Engineer: The target is a putative restriction endonuclease domain-containing protein from Bacteroidota, and the binder is a nanobody. How does the starting design sit on it?

Target: MATQIQKRLFTVAEYHKMGEVGILPERGVELINGEIIEMSPIGSKHAKVVKKLNKMLGKIFGDEAIISIQDPIIANDLSEPEPDVAVLKYRADFYEDELPHGEDVLLIIEVADTTLVYDSKVKLPLYAASGIPECWVIDLRKKEIQVYWQADDNAYRYLELFHLEDAIHAKTINLELSVAEIFG

Starting design: QVQLQESGGGLVQPGGSLRLSCAASGFPFANATMSWVRQAPGEGREWVSDINGLSGRTYYADSVKGRFTIARDNVKNTLYLLMDSLKSDDTAVYYCARPSPVSLDADDYAYWGQGTQVTVSS

Predicted structure:
């Protein structure tokens, strides 16, 4: 028989209770597969891309969607990630009473450098399992955008790569962006 | 305050030609796929053609393929439909439409113009 130490995993409800009683840091944490994860500070190049996406997507979607920036979503009972960008189905209450769930998310965009690639590989299976139809990973060092779509269990069935010379095309919604403009 | 305004409709004889235009404002036209959709009296809407924003790739319904040409001018924010070899069953109100940015459903459009009448005499 294997003897191993078992981690006590936290639910989203327990995580919120910890936040209510003040035992979590004010910022820089997320809940992933029952574990509280401390996030590294982001650099200026990462922040630039997030700002550009916010401006571009806000204009494109207008009132047709809500653009969520580094705010939590509920991926399952054990996971509350904070994706860099999420395109949410429009709701007039702006999700006031309940955080968005996977079925509310049309697109996730994660911005990564080489040191953050592991976190996106942990998050991709999570996003697929929650039924999020499409996820982009923006690699700041390669200046490359990975587009994953068609969730099937805990993976995305397809991947396409886009580079600076390309117009990136979403696979599940009508969104077209210049890759050069994203990185510019 | 999205606005789509069609023009160029009219009465033509079978075999004739028309050029429709649609002036667009209030959204990033160059990033949007644009559509022509038509509706004959007493019928449902029928998709005619799409054109992608940045790539400019075009798509056509089988009923118009080879006879109609969709085009766009992203500097003037204008969508066009050149219709050649018109037939009586092309008679319809033609709408300029912006597909929903959040859905690929062919019947899911975020905005419509008022339409322009095309009548092909029989």
């Amino acid at each position: 028989m294997a003897t191993q130490i078992q981690k006590r995993l936290f639910t989203v409800a327990e995580y919120h209770k910890m936040g209510e009683v003040g035992i979590l840091p004010e910022r820089g944490v997320e809940l992933i597969n029952g574990e509280i994860i401390e996030m590294s500070p982001i650099g200026s190049k990462h922040a630039k891309v997030v700002k550009k996406l916010n401006k571009m997507l806000g204009k494109i979607f207008g009132d047709e969607a809500i653009i969520s920036i580094q705010d939590p979503i509920i991926a399952n009972d054990l996971s509350e990630p904070e994706p860099d960008v999420a395109v949410l189905k429009y709701r007039a209450d702006f999700y006031e009473d309940e955080l968005p769930h996977g079925e509310d998310v049309l697109l996730i965009i994660e911005v990564a450098d080489t040191t953050l690639v592991y976190d996106s590989k942990v998050k991709l299976p999570l996003y697929a399992a929650s039924g999020i139809p499409e996820c982009w990973v923006i690699d700041l060092r390669k200046k490359e955008i990975q587009v994953y779509w068609q969730a099937d269990d805990n993976a995305y069935r397809y991947l396409e790569l886009f580079h600076l010379e390309d117009a990136i095309h979403a696979k599940t919604i009508n969104l077209e962006l210049s890759v050069a403009e994203i990185f510019g | 305050q999205v606005q789509l305004q069609e023009s160029g409709g009219g009465l033509v004889q079978p075999g004739g030609s028309l050029r429709l235009s649609c002036a667009a404002s209030g959204f990033p036209f160059a990033n949007a796929t644009m559509s022509w959709v038509r509706q004959a009296p007493g019928e449902g809407r029928e998709w005619v053609s799409d054109i992608n924003g940045l790539s400019g790739r075009t798509y056509y319904a089988d009923s118009v393929k080879g006879r109609f040409t969709i085009a766009r001018d992203n500097v003037k924010n204008t969508l066009y439909l050149l219709m050649d070899s018109l037939k009586s069953d092309d008679t319809a109100v033609y709408y300029c439409a912006r597909p929903s940015p959040v859905s690929l459903d062919a019947d899911d459009y975020a905005y419509w113009g008022q339409g322009t009448q095309v009548t092909v005499s029989s």

Analyst: Every structure and binding effect here is a computational prediction, not a measurement. Numbering runs sequentially along each chain, without an antibody scheme.

In the binder's CDR1, Pro28 rests against target Lys59 and Ile60 on a helix, while Asn31 touches that Ile60 and hydrogen-bonds to the backbone of target Glu176. In CDR2, the backbones of Gly53, Leu54 and Ser55 bond to Glu176, and Leu54 lies across target strand residues Ala167, Glu176 and Leu177.

In CDR3, Arg98 bonds to the target's Ile60 backbone, Pro101 and Val102 meet target Phe61 and Glu64, and Leu104 covers the target loop from Thr172 to Asn174. The backbones of binder Ser100, Pro101 and Ser103 bond to that Asn174.

Engineer: What does Asn31→Phe do?

Analyst: This candidate is predicted to bind more weakly. Phenylalanine cannot replace asparagine's hydrogen bond to the target's Glu176 backbone, which may matter, but no reliable pose emerges to show it.

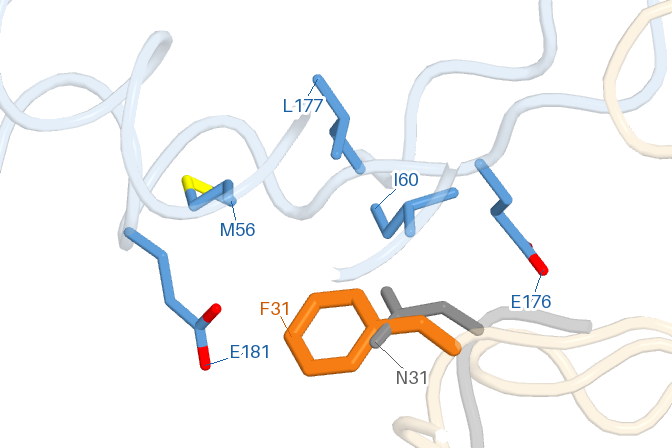
Asn31→Phe near target Met56, Ile60 and Glu176, with the old side chain gray, the new one orange and target residues blue. In every panel, a dashed line is a polar contact in that particular model; the text counts only contacts that most of the models share.

Engineer: And Gly53→His with Ser103→Tyr?

Analyst: The pair is predicted to bind far more weakly, with no dependable pose. Both small residues bond through their backbones, to target Glu176 and Asn174 respectively. Rings might crowd those close approaches, though either mutation could be responsible.

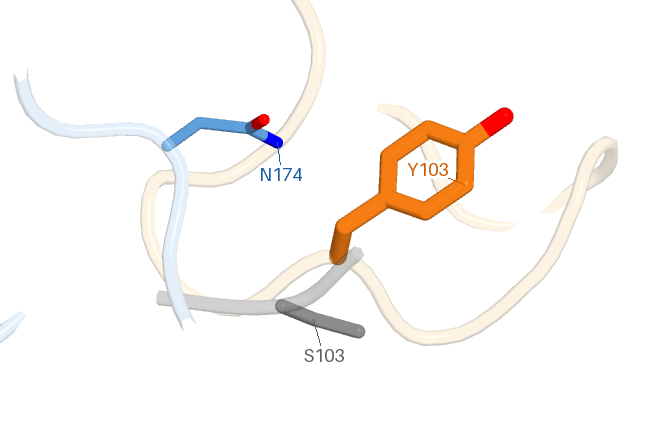
Ser103→Tyr, overlaid on the incumbent's pose, with target Asn174.

Engineer: What about Asn31→Arg with Ser103→Gly?

Analyst: Predicted binding is much weaker, and the placement is uncertain. Arginine puts a long, charged chain where asparagine meets target Ile60, while glycine may loosen the backbone facing target Asn174. Their effects cannot be separated.

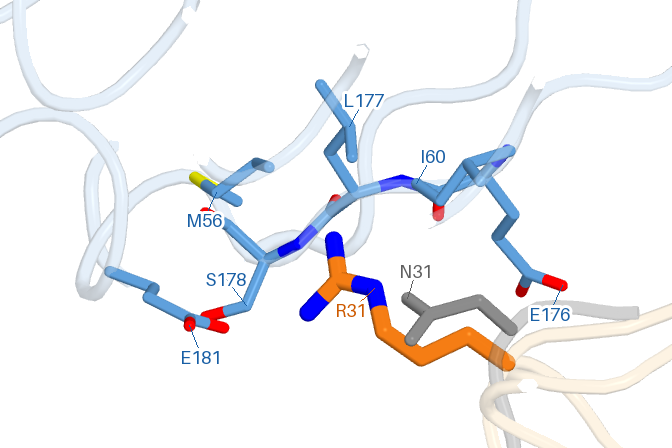
Asn31→Arg, superimposed on the incumbent's pose, with target Ile60, Glu176 and Glu181.

Engineer: How do Leu54→Arg and Val102→Phe fare?

Analyst: Together they are expected to bind far more weakly. Leu54 covers a partly nonpolar strand surface, and Val102 nestles against target Phe61, Glu64 and Leu106. Charge at the former or bulk at the latter could be disruptive, but without a trustworthy pose that is inference.

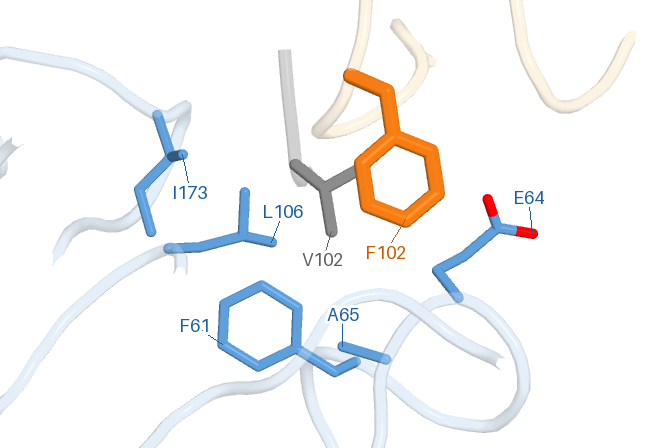
Val102→Phe, placed on the incumbent's pose, among target Phe61, Glu64 and Leu106.

Engineer: What happens with Ser100→Lys?

Analyst: Predicted binding is about the same, so the starting design remains the incumbent. Lysine lies against target Glu64, and the backbone bonds from binder positions 100 and 103 to target Asn174 disappear. New hydrogen bonds, from binder Thr33 to Asn174 and binder Ser55 to target Glu176, may compensate.

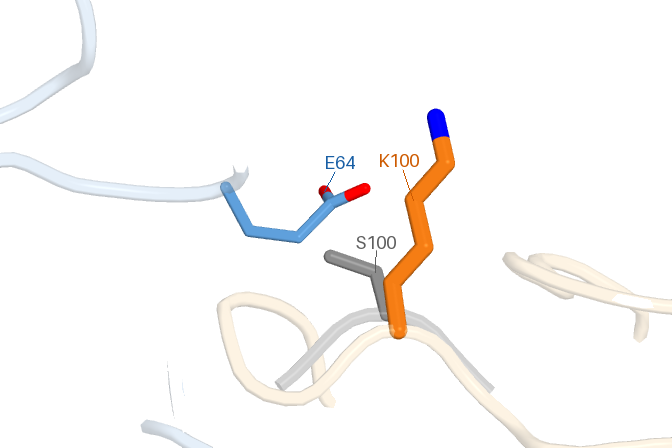
Ser100→Lys beside target Glu64.

Engineer: And Arg98→Ser with Ser103→Asp?

Analyst: That candidate is predicted to bind more weakly, and its pose is unresolved. Serine is probably too short to reach the target's Ile60 backbone as arginine does. Aspartate also brings negative charge toward a site bearing several glutamates, so both could contribute.

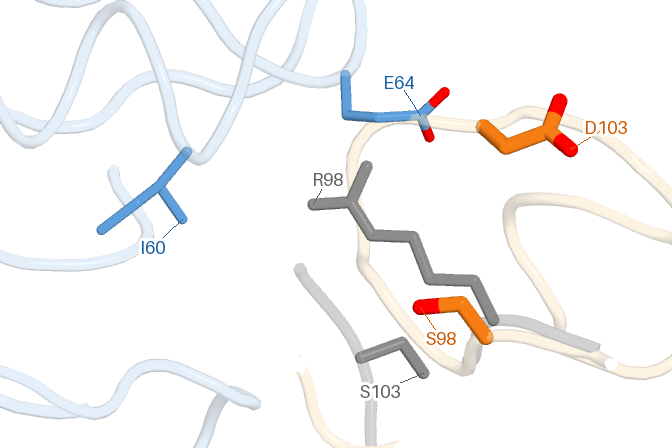
Arg98→Ser and Ser103→Asp, overlaid on the incumbent's pose, with target Ile60 and Glu64.

Engineer: What does Ser55→Thr do alone?

Analyst: It is predicted to bind far more weakly. Serine's backbone bonds to target Glu176, and threonine adds a branch right beside that backbone. The extra methyl might crowd or distort CDR2, although there is no reliable pose to confirm this.

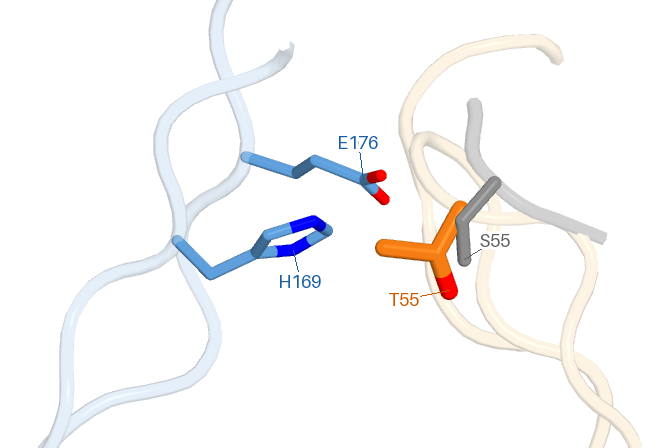
Ser55→Thr, set onto the incumbent's pose, with target His169 and Glu176.

Engineer: How about Ser100→Leu with Val102→Ile?

Analyst: Modelled binding is much weaker, with no settled placement. Both mutations enlarge the part of CDR3 that meets target Asn174, Phe61 and Leu106. Since lysine is tolerated at position 100, length alone there seems an unlikely cause, but neither mutation is isolated.

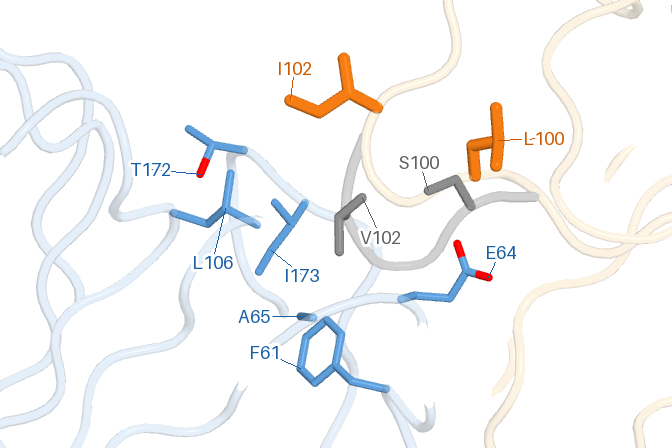
Ser100→Leu and Val102→Ile, superimposed on the incumbent's pose, with target Phe61, Glu64 and Leu106.

Engineer: And Gly53→Arg with Leu54→Met?

Analyst: These are predicted to bind far more weakly, and the new contacts are uncertain. The original backbones both bond to target Glu176. Position 53 may need glycine's compactness or flexibility, but both of its replacements come with another mutation.

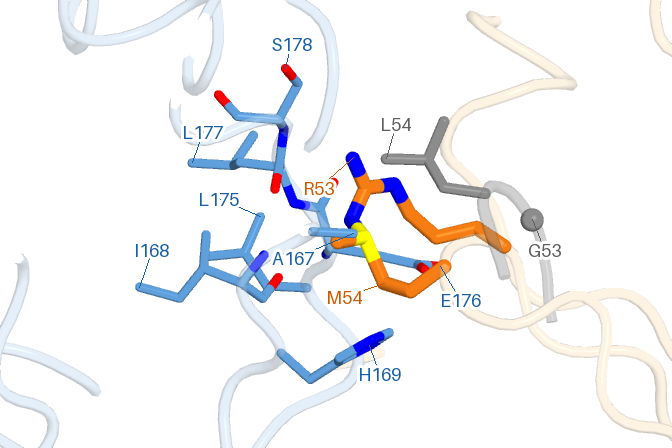
Gly53→Arg and Leu54→Met, overlaid on the incumbent's pose, with target Ala167, Glu176 and Leu177.

Engineer: What does Asn31→Tyr do?

Analyst: It is predicted to bind more tightly and becomes the incumbent. Tyrosine gives up the bond to the target's Glu176 backbone but keeps touching Ile60, reaches target Met56 and Leu177, and hydrogen-bonds to target Glu181. Binder Ser55 also gains a side-chain bond to Glu176. Since phenylalanine fares worse, the hydroxyl probably matters, perhaps by anchoring the ring over this nonpolar patch.

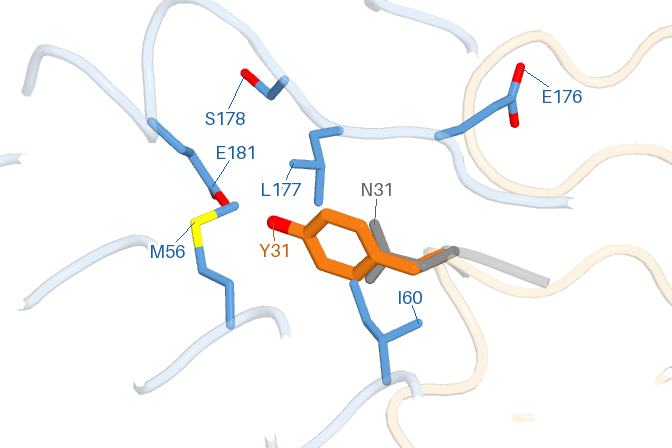
Asn31→Tyr among target Met56, Ile60, Leu177 and Glu181.

Engineer: With Tyr31 in place, what about Ser55→Gly?

Analyst: Computed binding is essentially unchanged, and serine stays. Its side-chain bond to target Glu176 gives way to a backbone bond from glycine. Alongside the threonine result, this suggests that smallness matters more here than a hydroxyl.

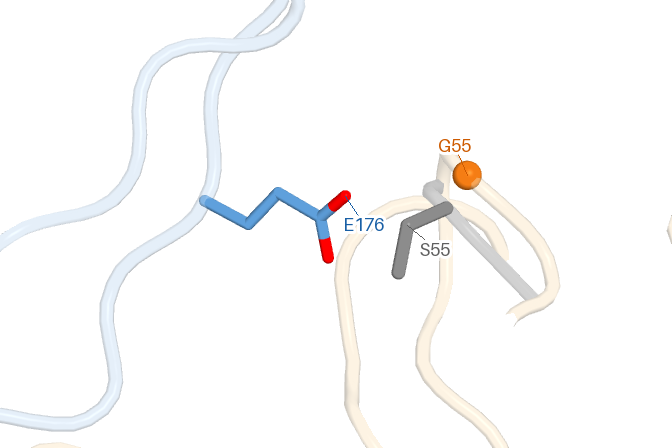
Ser55→Gly beside target Glu176.

Engineer: And Val102→Ala?

Analyst: It is predicted to bind about as tightly, so valine is kept. Alanine still touches target Phe61 and Glu64 but no longer reaches target Leu106, and binder Ser100 and Ser103 lose their backbone bonds to target Asn174. Possibly offsetting this, binder Thr33 bonds to Asn174, Ser100 bonds to Glu64, and Pro101 meets target Ile60.

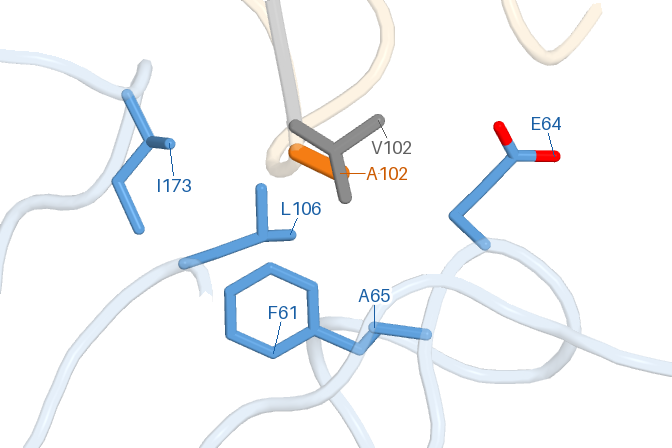
Val102→Ala with target Phe61, Glu64 and Leu106.

Engineer: How do Ala32→His and Asn52→Thr fare?

Analyst: The candidate is predicted to bind more tightly, and both mutations carry forward. Histidine settles against target Ile60, where alanine has no lasting contact, while position 52 only grazes target Glu176 before and after. Binder Arg98 trades its bond to the Ile60 backbone for a salt bridge with target Glu64. The contacts point toward histidine, but threonine's share is unknown.

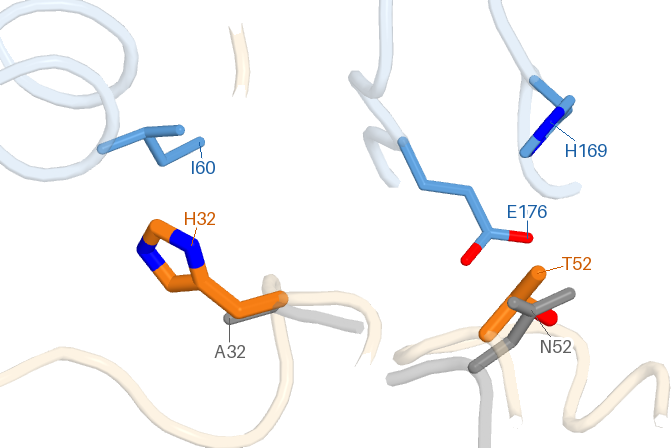
Ala32→His and Asn52→Thr with target Ile60, His169 and Glu176.

Engineer: What about Leu54→Gly with Leu104→Ile?

Analyst: Predicted binding is far weaker than the incumbent's, with no dependable pose. Glycine removes a side chain that by now spans target Ala167 and Glu176 through Ser178. Isoleucine changes the shape presented to the target's Thr172 to Asn174 loop. Either could spoil the fit.

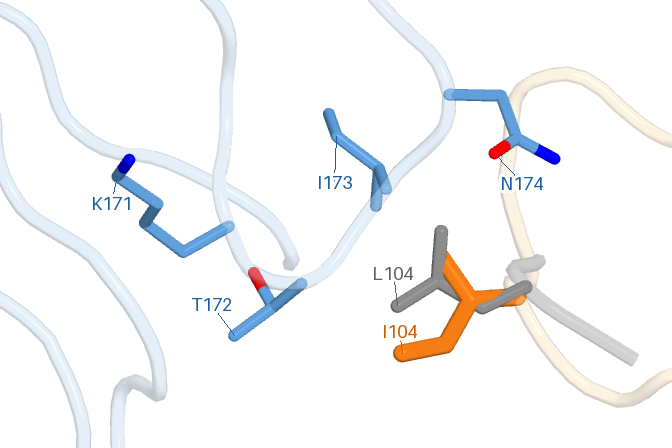
Leu104→Ile beside target Thr172, Ile173 and Asn174.

Engineer: And Leu54→Val with Pro101→Val?

Analyst: This pair is predicted to bind more tightly, giving a new incumbent. Val54 keeps leucine's contacts. Val101 keeps proline's, adds contact with target Ile60 and forms a backbone hydrogen bond to target Glu64, plausibly because valine has the amide hydrogen that proline lacks. Binder Tyr31 now also presses against target Glu181, while Gly53 loses its bond to target Glu176. Neither valine can take sole credit.

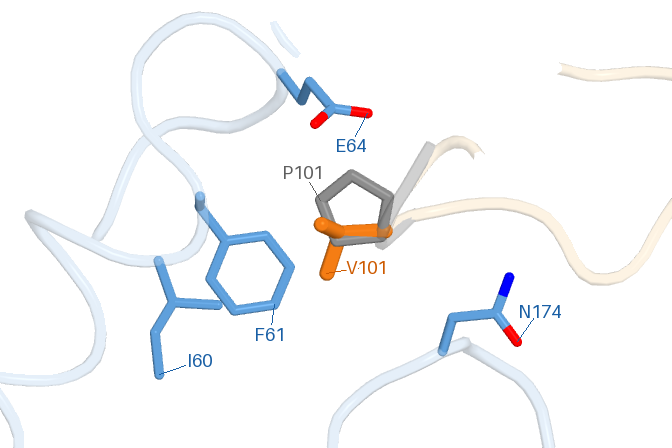
Pro101→Val among target Ile60, Phe61, Glu64 and Asn174.

Engineer: What happens with Val54→Ile and Val102→Thr?

Analyst: Expected binding is about level, and neither is adopted. Isoleucine keeps the strand contacts except target Ser178, and threonine, shaped much like valine, touches the same target residues. Binder Gly53 regains its bond to target Glu176, while Val101 loses touch with target Ile60.

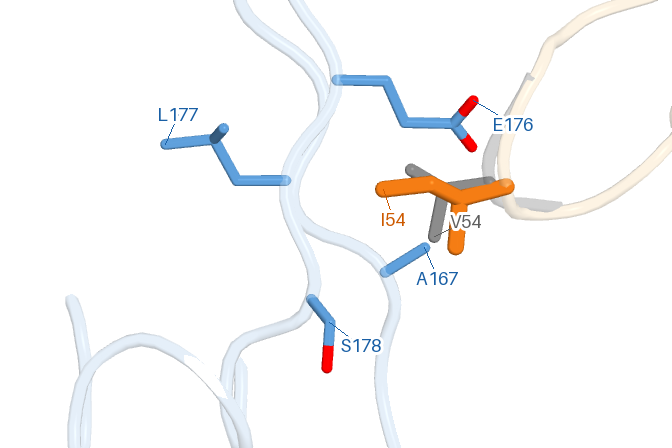
Val54→Ile with target Ala167, Glu176, Leu177 and Ser178.

Engineer: How about Tyr31→Asn with Leu104→Tyr?

Analyst: That candidate is predicted to bind far more weakly. Asn31 retains only target Ile60, losing Met56, Leu177 and Glu181. Tyr104 keeps the loop contacts and adds bonds to the backbones of target Ala170 and Ile173, and binder Gly53 bonds to target Glu176 again. Losing Tyr31 probably outweighs these additions, although Tyr104 may carry its own cost.

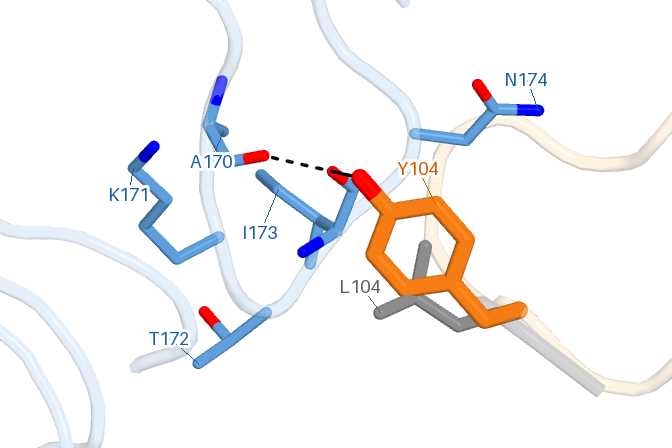
Leu104→Tyr beside target Ala170, Thr172, Ile173 and Asn174.

Engineer: And Thr52→Val with Ser100→Asp?

Analyst: Modelled binding is much weaker, so the incumbent stays. Val52 makes fuller contact with target Glu176. Asp100 keeps the backbone bond to target Asn174 but replaces serine's hydrogen bond to target Glu64 with a nearby like charge. Binder Pro28 also slips off target Ile60, and Tyr31 off target Leu177. Repulsion is a plausible cause, consistent with lysine being tolerated, though Val52 may contribute.

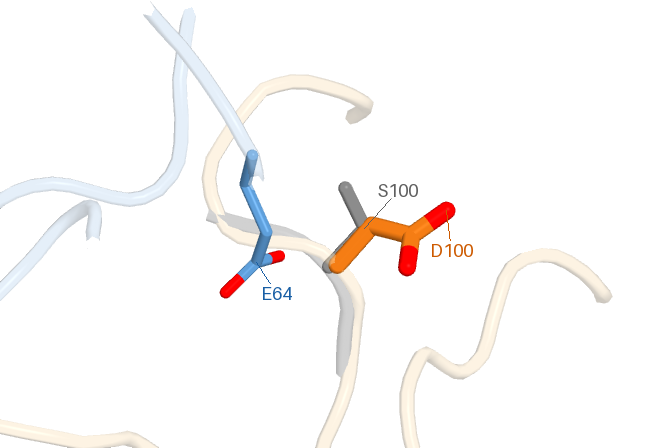
Ser100→Asp beside target Glu64.

Engineer: Which design comes out best overall?

Analyst: The one carrying Asn31→Tyr, Ala32→His, Asn52→Thr, Leu54→Val and Pro101→Val. It is predicted to bind far more tightly than the start, with a confidently modelled interface.

Final design: QVQLQESGGGLVQPGGSLRLSCAASGFPFAYHTMSWVRQAPGEGREWVSDITGVSGRTYYADSVKGRFTIARDNVKNTLYLLMDSLKSDDTAVYYCARPSVVSLDADDYAYWGQGTQVTVSS

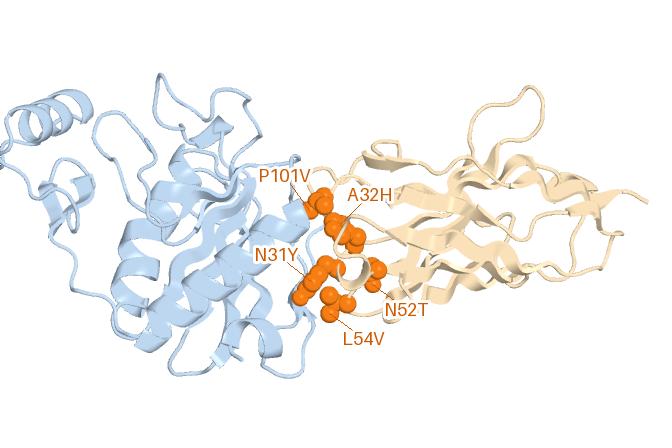
The whole final complex, with the target pale blue, the binder pale orange and side chains that differ from the start as orange spheres.

Engineer: What does this target want from a binder?

Analyst: In CDR1, the predictions favor tyrosine at position 31, covering target Met56, Ile60 and Leu177 while bonding to Glu181. It is the only gain traced to a single mutation. Binder Pro28 and His32 add cover on Ile60.

In CDR2, they favor a backbone close to target Glu176, with Gly53 retained, serine or glycine at 55, and an aliphatic residue such as valine at 54.

In CDR3, they favor Arg98 and Ser100 as polar partners for target Glu64, Val101 bonding through its backbone to Glu64 and target Asn174, a compact residue at 102 against target Phe61, and Leu104 over the target's Thr172 to Asn174 loop.

They argue directly against phenylalanine at binder position 31 and threonine at 55. More tentatively, because the evidence comes from paired mutations, they disfavor bulk at 53 or 102, arginine or glycine at 54, replacing Ser103, and a negative charge at 100 beside target Glu64.